Variants of a minibinder against a Methanofollis protein

The starting design is a 78-residue minibinder modelled against a Metanogen output domain-containing protein from Methanofollis. All structures and binding effects described here are computed predictions, and none has been measured.

Target sequence: MAKDLIEEIPPMARWRFAARAAALIPALYSCALRGEGTGAVEEREQMIWYAIGREVKEIVDTFGISTDNAEEIAGALRVGAVVLFGPAFRITVLPASGEAATVVMKGCPFTGTLREAGCDLFAGASWCMPFAISAVEHLNGAFTLRFVRARCMGDAQCEMVIRKREEGE

Starting design: MIYRIIWFGIRIMELTAELLIEKFRRFSPEFPADVSPDSPEFREAVERLLDSGKLPRFLRRVAEAFRRPGKVEKFPLN

The binder's second strand pairs with a target strand, I12 and E14 making backbone hydrogen bonds to target F147. Its first helix sets E22, K23 and R26 beside target R149 and D155, while its third helix brings F58 and L59 against target M153. Binder W7 and F8 lie along the target helix bearing E42 and Q46. Each design is made from, and compared with, the incumbent, meaning the best design so far.

1. F58I+L59D weakens predicted binding. In the incumbent, F58 rests on target A125, M129 and M153, and L59 also meets M153. The variant has no reliable pose, but a smaller side chain and a new charge plausibly suit this nonpolar patch poorly.

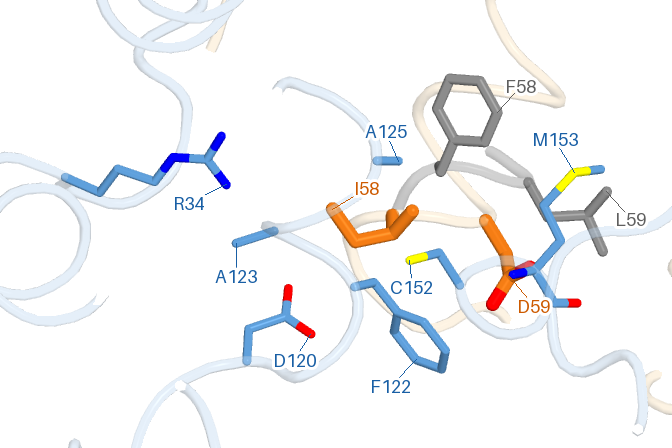
F58I+L59D overlaid on the earlier pose near target A125 and M153, with old side chains gray, new ones orange and target residues blue. Throughout, dashed lines are the polar contacts of just the one model drawn; some don't hold up in repeat predictions, and the text doesn't count them.

2. F58I alone also gives weaker predicted binding, again without a dependable pose, so isoleucine is unfavorable even with L59 intact. It branches close to the backbone and may fit awkwardly where phenylalanine meets target A125, M129 and M153.

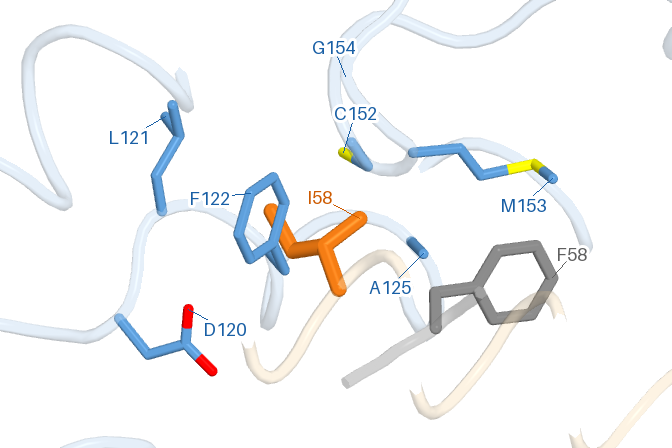
F58I overlaid on the earlier pose beside target F122, A125 and M153.

3. With F8Y+P56F, predicted binding is weaker. Binder F8 ordinarily touches target E43 and Q46, and P56 lies against target F122. The added hydroxyl or the loss of a rigid loop proline could be responsible, but the variant cannot be placed with confidence.

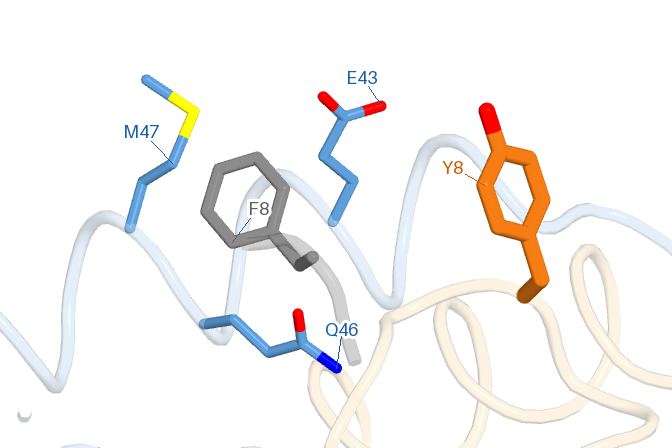
F8Y overlaid on the earlier pose beside target E43, Q46 and M47.

4. W7N+V62M is predicted to bind more weakly, and its placement is uncertain. Asparagine probably cannot cover the surface that W7 occupies on target E42, Q46 and S126. Binder V62 only grazes target M153, although its replacement may contribute too.

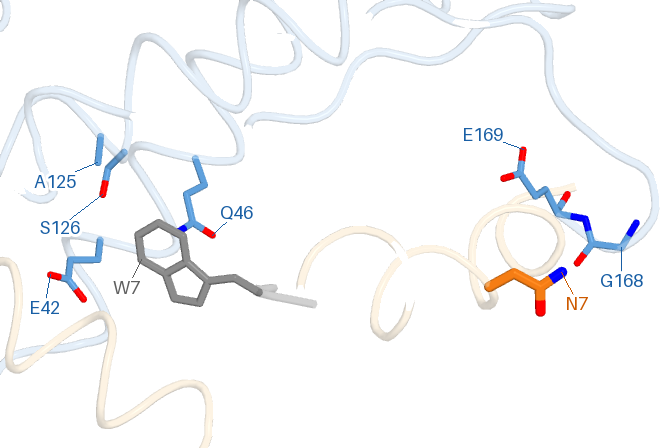
W7N overlaid on the earlier pose near target E42, Q46 and S126.

5. R11P makes predicted binding much stronger, and this design becomes the incumbent. Binder R11 holds a positive charge close to target R146. Proline keeps the packing and the backbone hydrogen bond there, presumably relieving repulsion and perhaps stiffening the backbone. Nearby, binder F8 gains a backbone hydrogen bond to target Q46, and I10 settles against the same residue, although binder R57 loses its salt bridge to target D120.

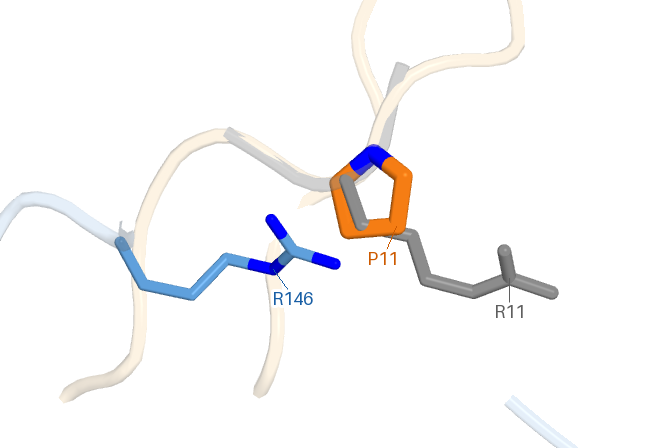
R11P beside target R146.

6. Predicted binding is much weaker for E14S+F58I. Serine preserves the strand pairing with target F147 but gives up the salt bridge to R163. Isoleucine retains target A125 and M153 and reaches C152, while losing F122, A123 and S126. F58I is already unfavorable alone in design 2, and the missing salt bridge may add to the cost.

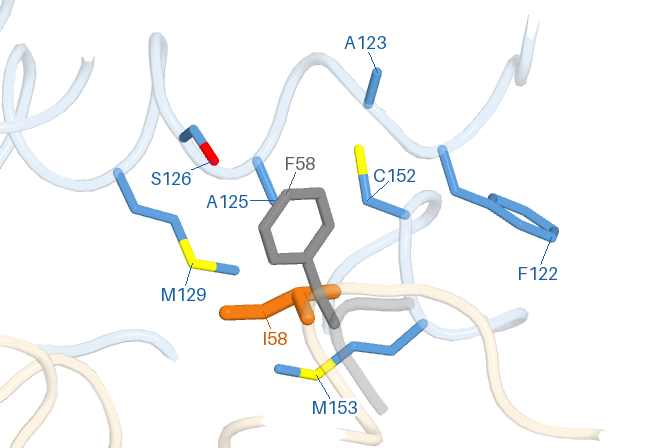
F58I among target F122, A125, C152 and M153.

7. I12W+K23F greatly weakens predicted binding and yields no trustworthy pose. In the incumbent, I12 nestles against target M129 and I133, where tryptophan may be too large. Binder K23 forms a salt bridge with target D155 and a hydrogen bond to the V148 backbone, neither of which a phenylalanine side chain can supply.

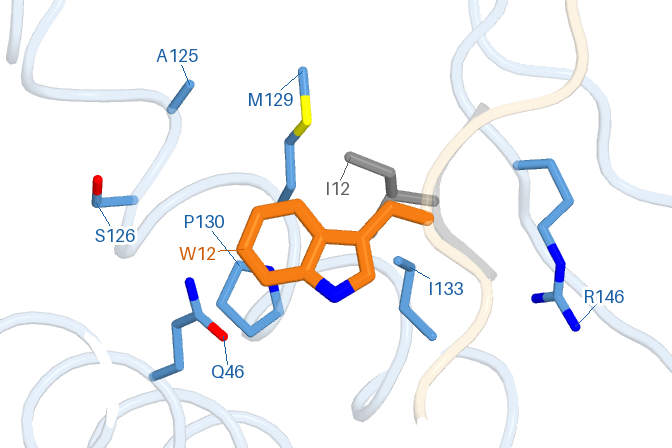
I12W near target M129, P130 and I133.

8. For I12K+R57G, predicted binding is weaker. Lysine keeps the contacts with target M129, I133 and F147 and adds a hydrogen bond to Q46, while binder position 57 is peripheral before and after. These contacts do not explain the result. Partly burying a charge, loosening a helix with glycine, or the loss of binder R26's hold on target G154 might account for it.

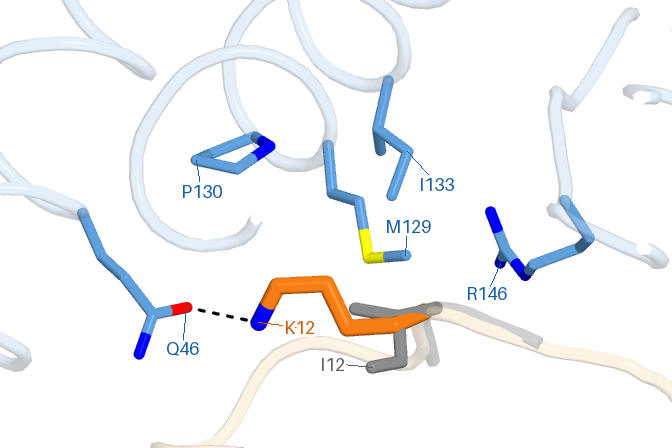
I12K near target Q46, M129 and I133.

9. F58R+F75L strengthens predicted binding, and both replacements are carried forward. Arginine leaves target F122, A123 and A125 but still lies against M153, adding a salt bridge to E45 and a hydrogen bond to S126. Binder W7 exchanges target S126 for M129 and M153. Binder position 75 has no consistent target contact in either form, so R58 is the likelier contributor, though it is not tested alone.

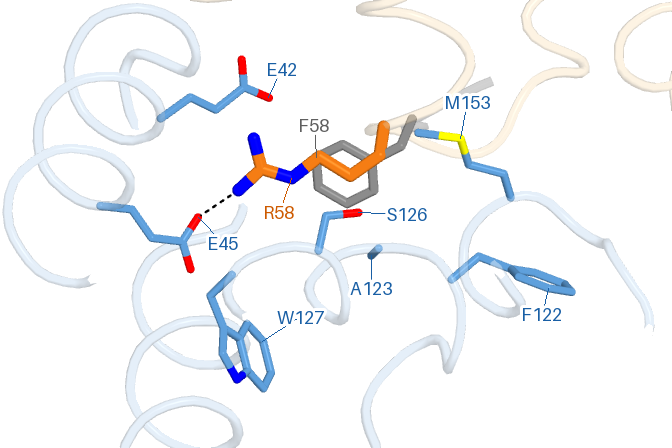
F58R among target E45, S126 and M153.

10. F27H+V62D leads to much weaker predicted binding. Binder F27 and V62 both contact target M153 in the incumbent, and F27 also meets G154. No reliable pose emerges, but polar and charged groups are probably poor neighbors for that methionine.

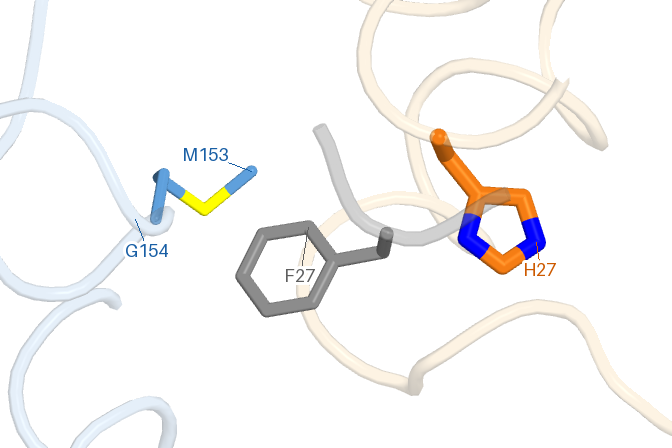
F27H beside target M153 and G154.

11. L19A+R58F weakens predicted binding. The restored phenylalanine covers target A125, M129 and M153 but forfeits arginine's bonds to E45 and S126, and binder W7 withdraws from target M129 and M153. Alanine loses leucine's faint contact with target V148 and R149, and binder E22 no longer pairs with R149. Either replacement could be responsible.

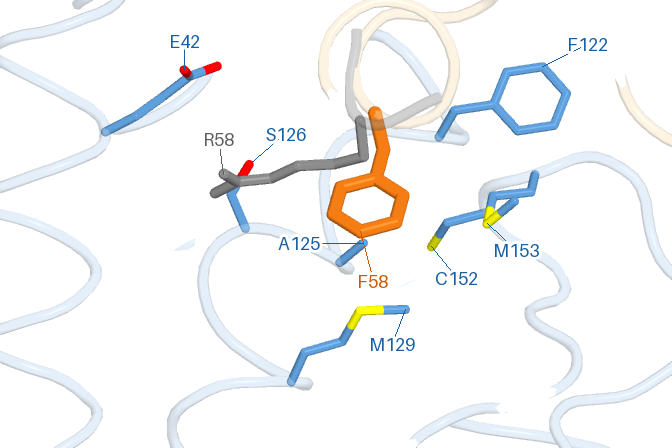
R58F near target A125, S126, M129 and M153.

12. Predicted binding is stronger with R58P+L59M, which becomes the incumbent. Proline trades arginine's polar bonds for packing against target F122 and A125 and keeps M153, which M59 touches as leucine did. Binder W7 gains target A125 and M13 gains M129, while binder F27 and V62 leave M153. Proline is often tolerated near the start of a helix and may allow a snugger fit here, but the two replacements cannot be credited separately.

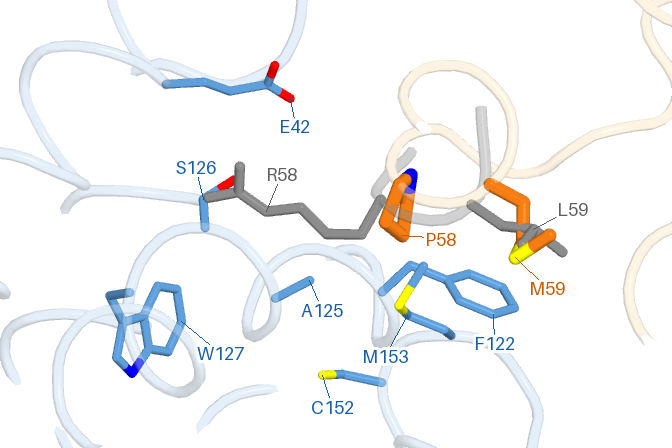
R58P+L59M beside target F122, A125 and M153.

13. R4Q leaves predicted binding essentially unchanged and is not retained. Glutamine removes a positive charge near target R146 and R163 and only brushes R146 and E169. Relieving a like-charge pairing apparently matters little at this position.

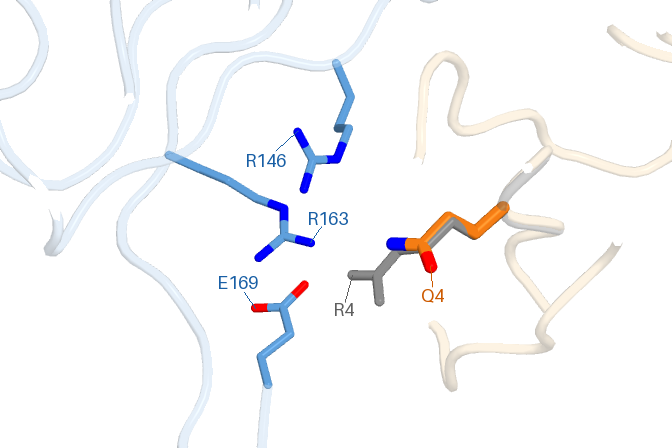
R4Q near target R146, R163 and E169.

14. E14F+L75Q is predicted to bind much more weakly, with no dependable pose. The incumbent's E14 forms salt bridges with target R146 and R163, which phenylalanine cannot do. Together with design 6, this suggests a preference for an acid here. Binder L75 only skims target R163, but an effect of glutamine on the fold is not excluded.

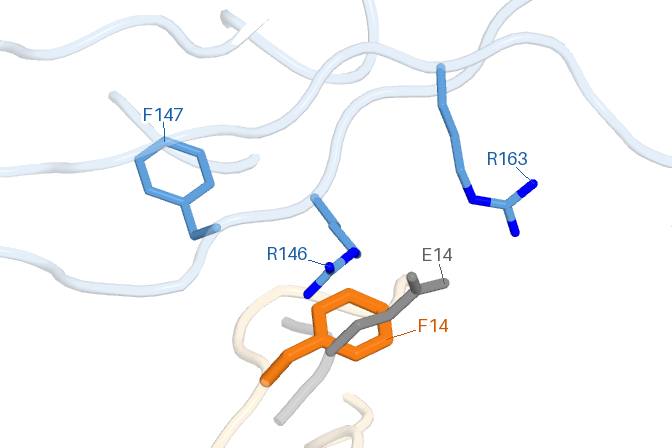
E14F beside target R146, F147 and R163.

15. P11M+R61Y gives much weaker predicted binding. Methionine still lies against target R146 but lacks proline's backbone constraint. Tyrosine makes no lasting target contact, whereas R61 forms a salt bridge with target E42. Binder W7 also loses its hydrogen bond to target Q46 and its contact with M129. Both replacements may contribute.

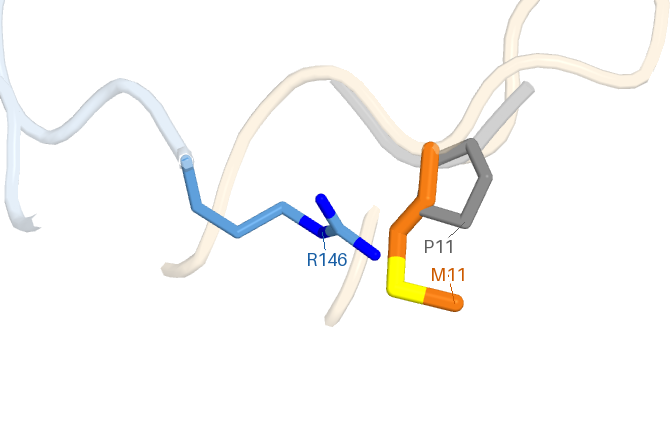
P11M beside target R146.

16. With K23L+R26D, predicted binding is much weaker. Both original residues form salt bridges with target D155. Leucine reaches target M153 but loses that bridge and the hydrogen bond to the V148 backbone, while aspartate puts a negative charge beside D155. Attraction at this loop probably turns into repulsion.

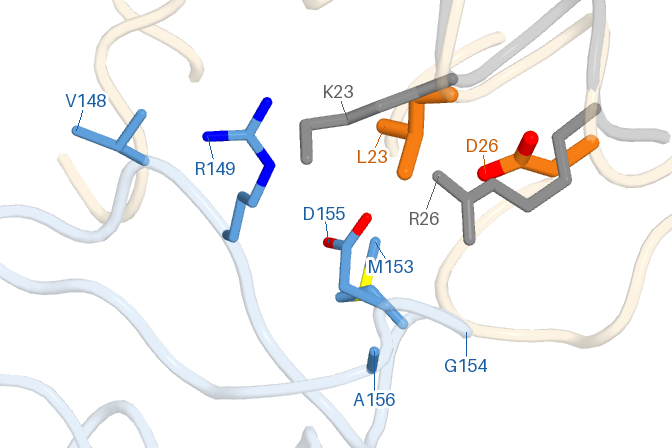
K23L+R26D near target V148, R149, M153 and D155.

The best design overall is design 12, which differs from the start by R11P+F58P+L59M+F75L. Its predicted binding is much stronger than the starting design's, and its interface is modelled with confidence.

Final design: MIYRIIWFGIPIMELTAELLIEKFRRFSPEFPADVSPDSPEFREAVERLLDSGKLPRPMRRVAEAFRRPGKVEKLPLN

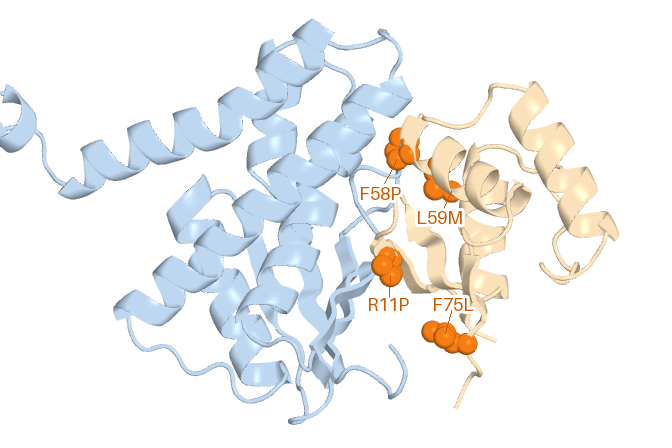
The final complex, with the target pale blue, the binder pale orange and side chains that differ from the start as orange spheres.

The predictions favor a binder strand paired with target F147, carrying proline at 11 against target R146, moderately sized nonpolar residues at 12 and 13, and an acid at 14 for target R146 and R163. They also favor basic residues at binder 23 and 26 for target D155, and at 61 for target E42. Binder W7, M13, P58 and M59 cover the nonpolar patch formed by target F122, A125, M129 and M153, with F8 alongside on Q46. Arginine at 58 offers an alternative by reaching target E45.

The clearest choices to avoid, each isolated by a single replacement, are arginine at binder 11 and isoleucine at 58. Paired replacements argue more tentatively against a small polar residue at 7, a bulky or charged one at 12, acids at 59 or 62 near target M153, and the removal of the charges at 14, 23, 26 and 61.